The target is a biotin/lipoyl-binding carrier protein from Actinomycetes. Its site is a surface of strands and loops, where methionines and other nonpolar side chains lie among acidic ones.

Target sequence: MAARERVSHRYAAKRNPTSKETGMSDEIRAEMVANVWKITTEVGAEVSEGDTLVILESMKMEIPVVAESEGTVSRIAVNEGDVVQEGDLIAVIG

Starting binder, an 87-residue minibinder: SRRKAINLMEELVEKMLRRLLADPDAGKNEELLHRLRKILRMLREAKGIEDKEDARRFFREAKEELRLFFREMEAFYEEQERKRRRQ

Structure prediction before any mutation:
């Protein structure tokens, strides 16, 4: 019953409310073969559902990869110029 | 927001559809066109879903259809490339 419960309850009622390393992170993976054209976010950025994280290029089209949940970008697993395959990790939120 | 994600995907699929219709070979592939039109209907319908869990599920289904479309599209263009090399 610590005095911190007011702040912690807002998010998950856990001892580490700003980090959700267990079961609550959202892994964003490539849905097709593509080139990583542009990374538009950074580790530590706060994002909301629908915010663009990375822009891929495939079939000469720009394909935005977007956040699917609210949170903090904890990892970016690709570099500009990389080729990704279906299923490859691109970023982690939370 | 979920609506922002849906809007971006809708814009992408609309652009893809316009591009396919303008291609003299791909524009005749009724299966590719049908799949894109199906995805558009799913995305437009998803905008009206109020329950967050249902909307998320419907969006995932649309994404799965888009993944299948990419596989079919890649196969289609690879076949077109082979035909041109034989000429």
């Amino acid at each position: 019953m610590a005095a911190r419960e007011r702040v912690s309850h807002r998010y998950a009622a856990k001892r580490n409310p700003t980090s959700k390393e267990t079961g609550m992170s959202d892994e964003i993976r490539a849905e097709m073969v593509a080139n990583v054209w542009k990374i538009t976010t950074e580790v530590g950025a706060e994002v909301s559902e629908g915010d663009t994280l990375v822009i891929l290029e495939s079939m000469k089209m720009e394909i935005p990869v977007v956040a699917e949940s609210e949170g903090t970008v904890s990892r970016i697993a690709v570099n500009e110029g990389d080729v990704v395959q279906e299923g490859d990790l691109i970023a982690v939120i939370g | 927001s979920r609506r922002k994600a849906i809007n971006l995907m809708e814009e992408l699929v609309e652009k893809m559809l316009r591009r396919l219709l303008a291609d003299p070979d791909a524009g005749k592939n009724e299966e590719l066109l049908h799949r894109l039109r199906k995805i558009l209907r799913m995305l437009r319908e998803a905008k009206g879903i109020e329950d967050k869990e249902d909307a998320r599920r419907f969006f995932r289904e649309a994404k799965e259809e888009l993944r299948l479309f990419f596989r079919e599209m890649e196969a289609f263009y690879e076949e077109q490339e082979r035909k041109r090399r034989r000429q």

Binder helix 1 lies against target Met61 and Ile63, while helix 3 meets target Met32, Met59 and Ile63 and forms salt bridges with Glu31, Glu68 and Glu86. The binder's N-terminal residues pair with target Glu49 and Asp51. All structures and binding effects described here are computed predictions, not laboratory measurements.

K15Q in the binder, compared with the starting design, produces equivalent predicted binding. Lys15 on helix 1 rests against target Met61, whereas glutamine only grazes it. Neither the charge nor the closer contact seems to count for much, and the starting design remains the current lead.

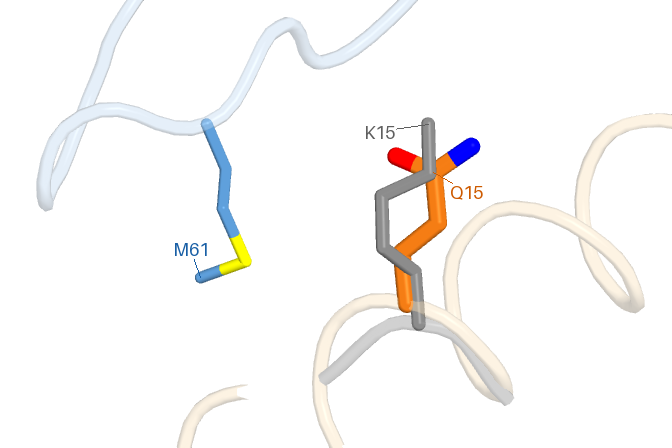
K15Q beside target Met61, with the old side chain in gray, the new one in orange and the target residue in blue. Only one of the repeated predictions is pictured each time, with dashes for its possible hydrogen bonds; the text follows the consensus of the predictions, so the two can differ.

For the mutant combining R56E, F70V and R71Q, predicted affinity declines, and the lead is unchanged. On the lead's helix 3, Arg56 brushes target Glu49, Phe70 covers target Met32, Met59 and Ile63, and Arg71 pairs with target Glu86. The mutant cannot be placed reliably. Less nonpolar bulk and less positive charge could both hurt on this surface, but their effects cannot be separated.

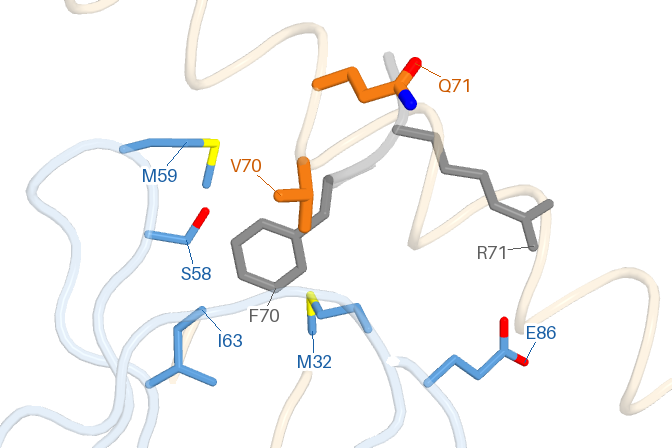
F70V and R71Q with target Met32, Ser58, Met59, Ile63 and Glu86.

K15Q, M16A and F59Y together have a favorable predicted effect on binding, and this mutant becomes the current lead. Binder Phe59 has no stable partner, but tyrosine, with its more polar ring, lies against target Glu68. The binder shifts, Ala16 still reaches target Met61 despite being shorter than methionine, and Gln15 makes no lasting contact. Since K15Q alone is neutral, the gain probably involves one or both of the other substitutions.

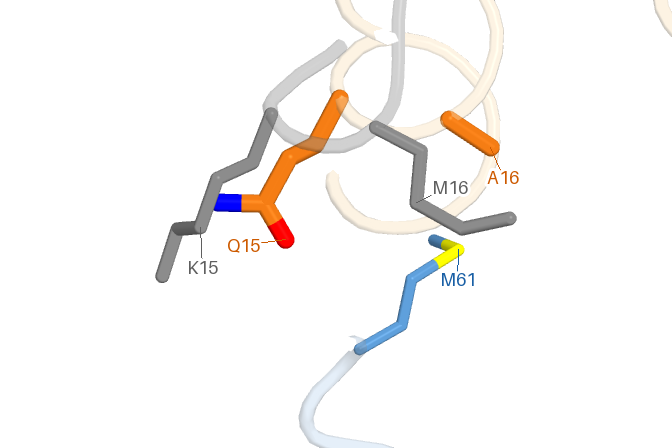
M16A and K15Q beside target Met61.

With A5S, F70K and M73V computed against the current lead, the outcome is strongly negative for binding, and none is kept. In the lead, Ala5 only skims target Gly50 and Val66, whereas Phe70 sits on target Met32, Met61 and Ile63, and Met73 on target Met59. No dependable binding arrangement emerges for the mutant. Burying a charged lysine among nonpolar groups is a plausible cause, though the other substitutions may contribute.

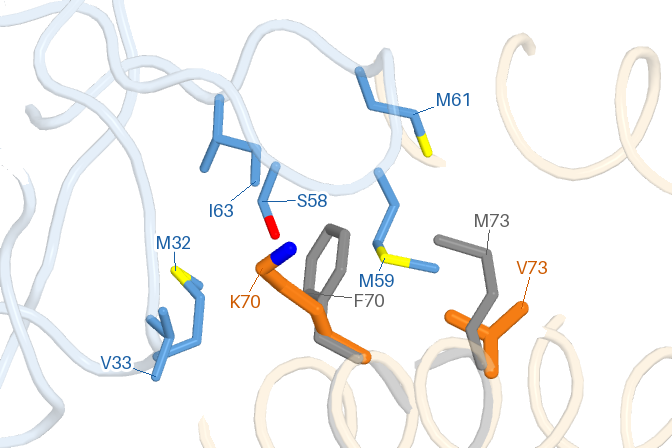
F70K and M73V, overlaid on the earlier design's pose, near target Met32, Met59, Met61 and Ile63.

With Y77F included, the binder is expected to outbind the current lead, and it takes over that role. Both rings contact target Met59, so removing the hydroxyl may give the methionine a better nonpolar partner. The binder also moves: Gln15 meets target Met61 and hydrogen-bonds to the Glu62 backbone, while Arg19 nears the like charge of target Lys60. Binder Arg67 loses target Glu86, and Phe70 loses target Ile63, so the net gain need not be purely local.

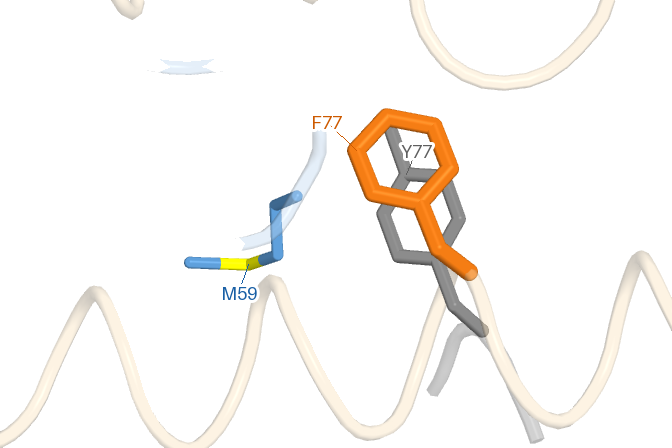
Y77F beside target Met59.

R67H and F70L, compared with the current lead, produce tighter predicted binding, and both are carried forward. Binder His67 keeps the arginine's contact with target Glu31. Leu70 touches only target Met32, where phenylalanine also reaches Met59 and Met61. As the binder resettles, its Lys63 lies against target Glu68, and its Arg71 gains a salt bridge to target Glu31 and a hydrogen bond to that residue's backbone. The smaller side chains may let their neighbors fit better.

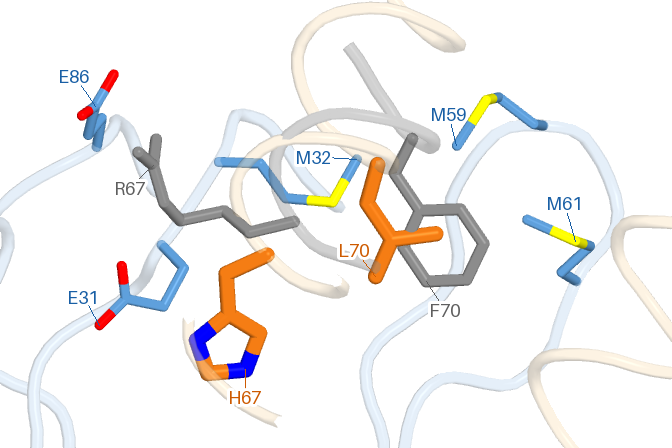
F70L and R67H with target Glu31, Met32, Met59, Met61 and Glu86.

For the E74Q mutant, modelled affinity improves, giving a new lead. Binder Glu74 rests on target Met32 and Met59. Glutamine keeps the Met59 contact and adds hydrogen bonds to target Ser58 and the Val33 backbone. An amide can donate hydrogen bonds, unlike a charged carboxylate, and costs less to withdraw from water, which may explain the advantage.

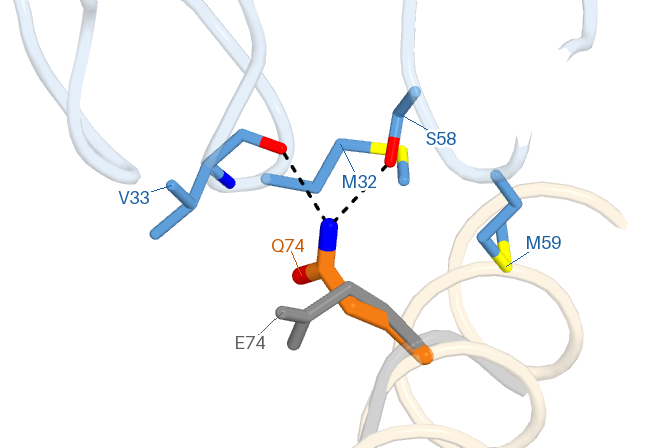
E74Q among target Met32, Val33, Ser58 and Met59.

The predicted effect of R60Q is neutral for binding, and it is not adopted. Binder Arg60 has no consistent contact, and glutamine scarcely reaches target Glu68, suggesting that this position lies at the margin of the interface.

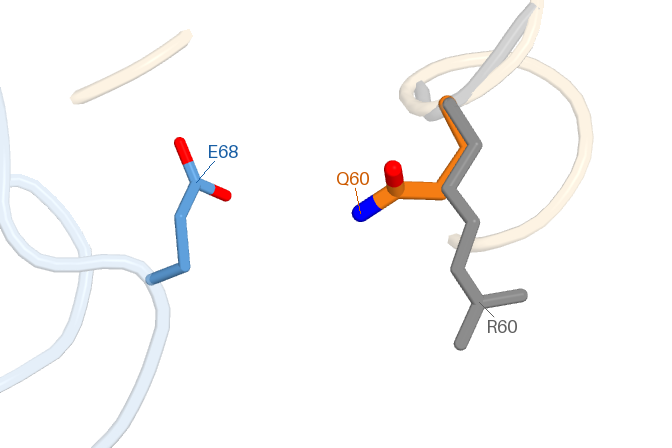
R60Q near target Glu68, with the old binder overlaid on the new pose.

Computed against the current lead, M73E is strongly negative for binding and is discarded. Binder Met73 nestles against target Met59 and Met61, while the glutamate mutant finds no well-defined position on the target. A carboxylate here would probably have to shed water with no compensating partner between the methionines.

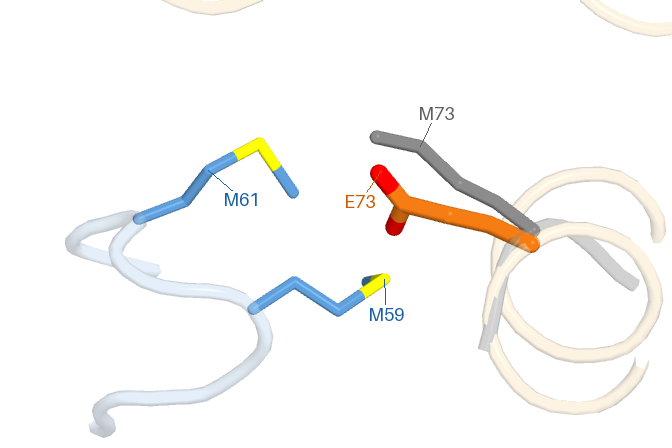
M73E, overlaid on the earlier design's pose, beside target Met59 and Met61.

When it carries H67F, the binder is predicted to outbind the current lead, and the substitution is kept. His67 contacts only target Glu31, whereas phenylalanine extends to Met32 and Ile63 as well. The larger, nonpolar ring appears to cover more of the hydrophobic patch. Nearby, binder Lys63 gains a salt bridge with target Glu31.

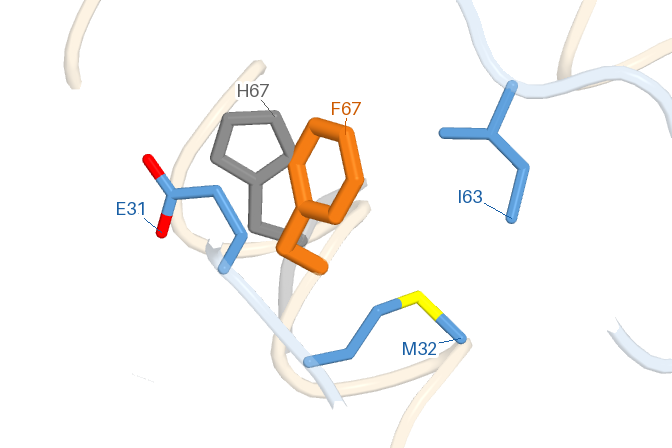
H67F with target Glu31, Met32 and Ile63.

R19G and R71Y, set against the current lead, produce looser predicted binding and are dropped. Binder Arg19 lies along target Met61 and hydrogen-bonds to the Met59 backbone, and glycine does neither. Binder Arg71 bonds to the backbone of target Glu31, touches Met32 and forms a salt bridge with Glu86, while tyrosine instead meets target Arg4. Each arginine supplies both packing and polar contacts, so either loss could explain the decline.

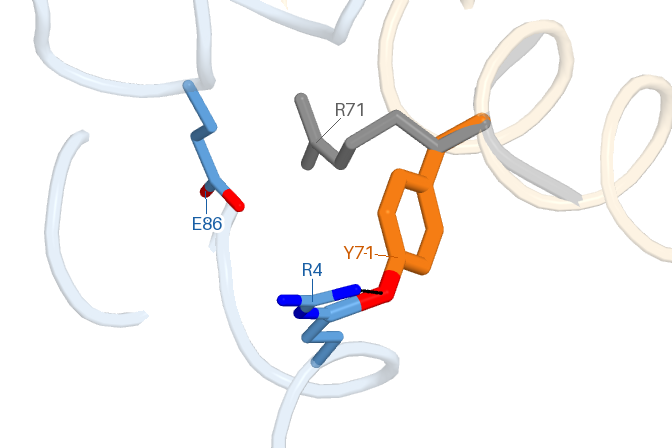
R71Y with target Arg4 and Glu86, the old binder overlaid on the new pose.

For the mutant bearing R2I, F67R and L70F, computed affinity declines, and the lead stands. At binder position 2, packing against target Glu49 gives way to a backbone hydrogen bond. Arg67 gains a salt bridge with target Glu86 but gives up Met32 and Ile63, while Phe70 adds target Met61. Elsewhere, binder Tyr59 meets target Glu68, Arg19 presses against the like-charged target Lys60, and Arg71 loses its hydrogen bond to target Glu31 and its packing on Met32 and Glu86. The new contacts apparently fail to repay these costs, though no single substitution can be blamed.

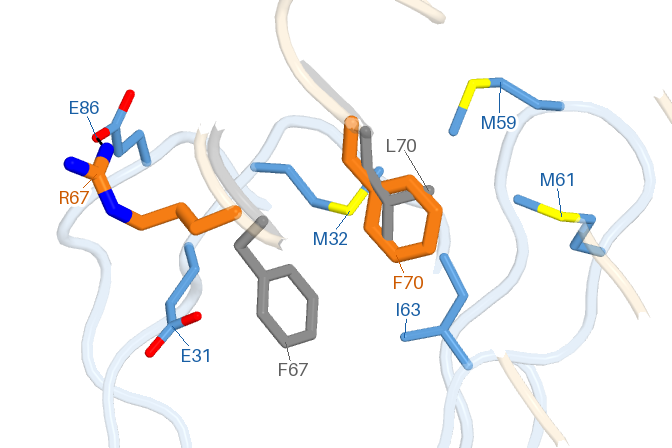
L70F and F67R with target Glu31, Met32, Met59, Met61, Ile63 and Glu86.

With A5K in place, the binder is expected to track the current lead closely, so alanine stays. Ala5 hardly reaches target Gly50 and Val66, whereas lysine lies against both and forms salt bridges with target Glu49 and Glu68. These added contacts do not explain the flat result, although exposed ion pairs often yield little because water competes for both charges.

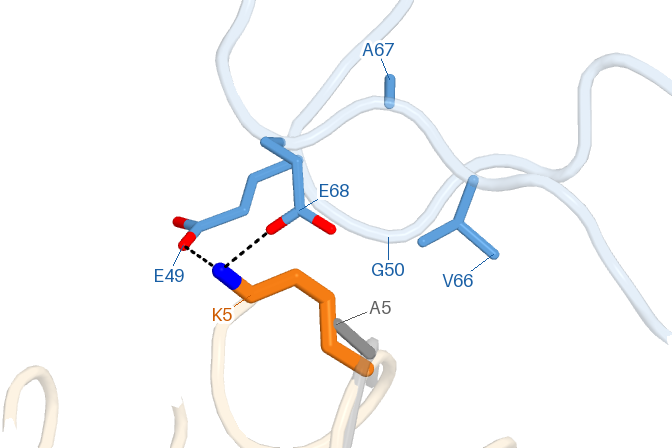
A5K with target Glu49, Gly50, Val66, Ala67 and Glu68.

Q74E, compared with the current lead, produces equivalent modelled binding, and glutamine is retained. The restored glutamate loses the hydrogen bonds to target Val33 and Ser58 but lies against Met32, Val33 and Met59. The earlier preference for glutamine may therefore depend on context, since the binder now carries Phe67, and those hydrogen bonds appear dispensable here.

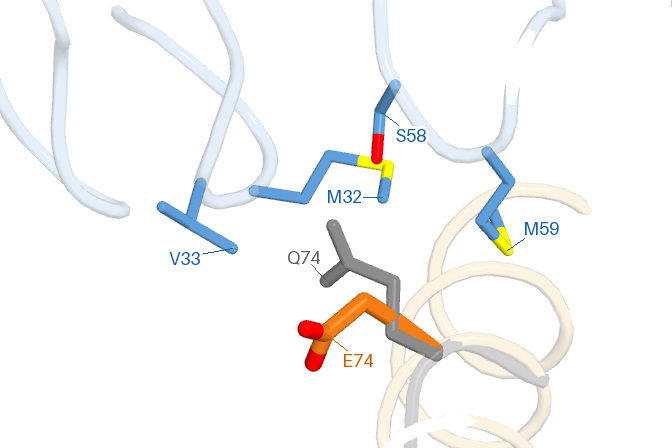
Q74E among target Met32, Val33, Ser58 and Met59.

For the F67A mutant, predicted affinity falls, and the lead keeps its phenylalanine. Alanine still touches target Glu31 but cannot reach Met32 or Ile63, and a new salt bridge from binder Arg71 to target Glu31 does not make up the difference. This single substitution supports the inference that the ring's nonpolar reach matters.

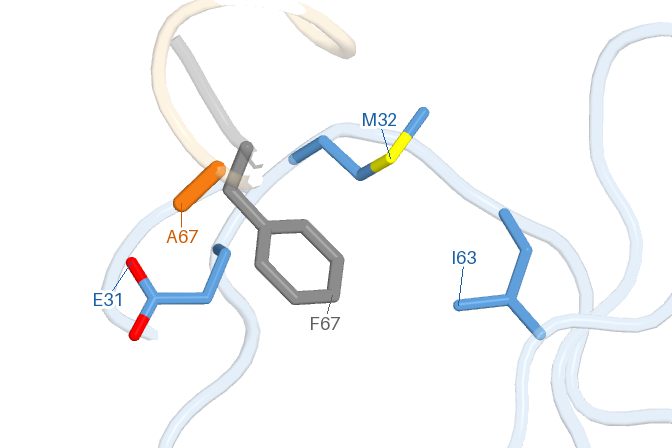
F67A with target Glu31, Met32 and Ile63.

L8S has a neutral computed effect on binding and is not carried forward. Binder Leu8 leans on target Val66, while serine makes only glancing contact with target Gly50, Pro64 and Val66. This nonpolar contact on helix 1 seems to contribute little.

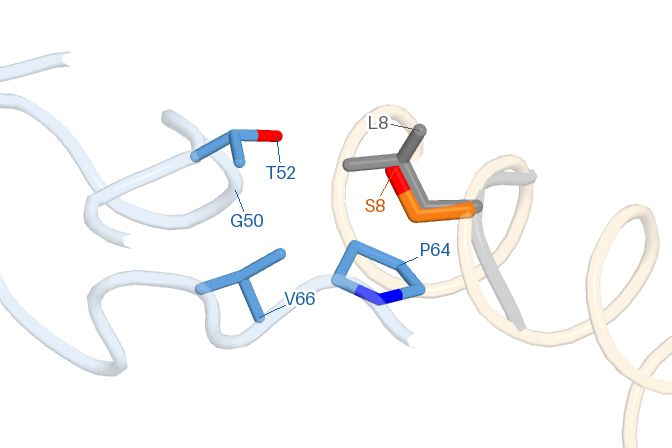
L8S near target Gly50, Thr52, Pro64 and Val66.

The best design overall is the lead established by H67F. Relative to the start it carries K15Q, M16A, F59Y, R67F, F70L, E74Q and Y77F, and it is predicted to bind far better, with a confidently modelled interface.

Final sequence: SRRKAINLMEELVEQALRRLLADPDAGKNEELLHRLRKILRMLREAKGIEDKEDARRFYREAKEELFLFLREMQAFFEEQERKRRRQ

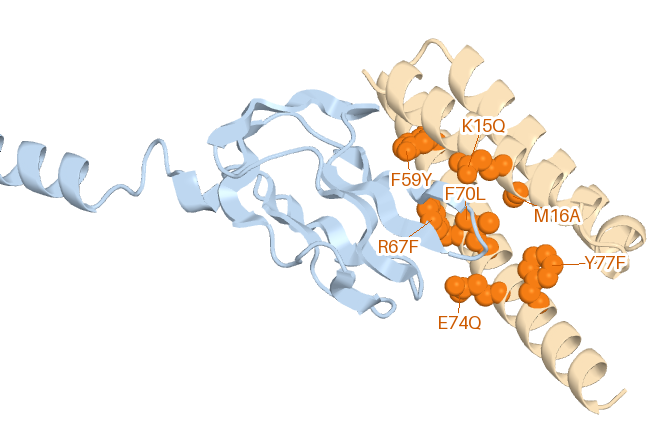
The final complex, with the target in pale blue, the binder in pale orange and side chains that differ from the start as orange spheres.

Against this target, the predictions favor a nonpolar face on binder helix 3: Phe67 over target Met32 and Ile63, Leu70 against target Met32 and Met59, and Met73 and Phe77 on target Met59. Single substitutions support the choices at 67, 73 and 77, whereas Leu70, like Ala16 and Tyr59, is favored only as part of a group. Binder position 74 suits glutamine, which hydrogen-bonds to target Val33 and Ser58, though glutamate does about as well once Phe67 is present.

Around that face, the favored design keeps Arg19 and Arg71 to reach the target's backbone, with Arg71 and Lys63 also pairing with target glutamates. Binder positions 5, 8, 15 and 60 tolerate the substitutions tried, and extra salt bridges do not by themselves improve predicted binding. The predictions disfavor shrinking Phe67 or replacing Arg19 and Arg71 together. Most of all, they disfavor charge in the middle of the methionine patch, as seen with glutamate at binder position 73 and suggested by lysine at 70.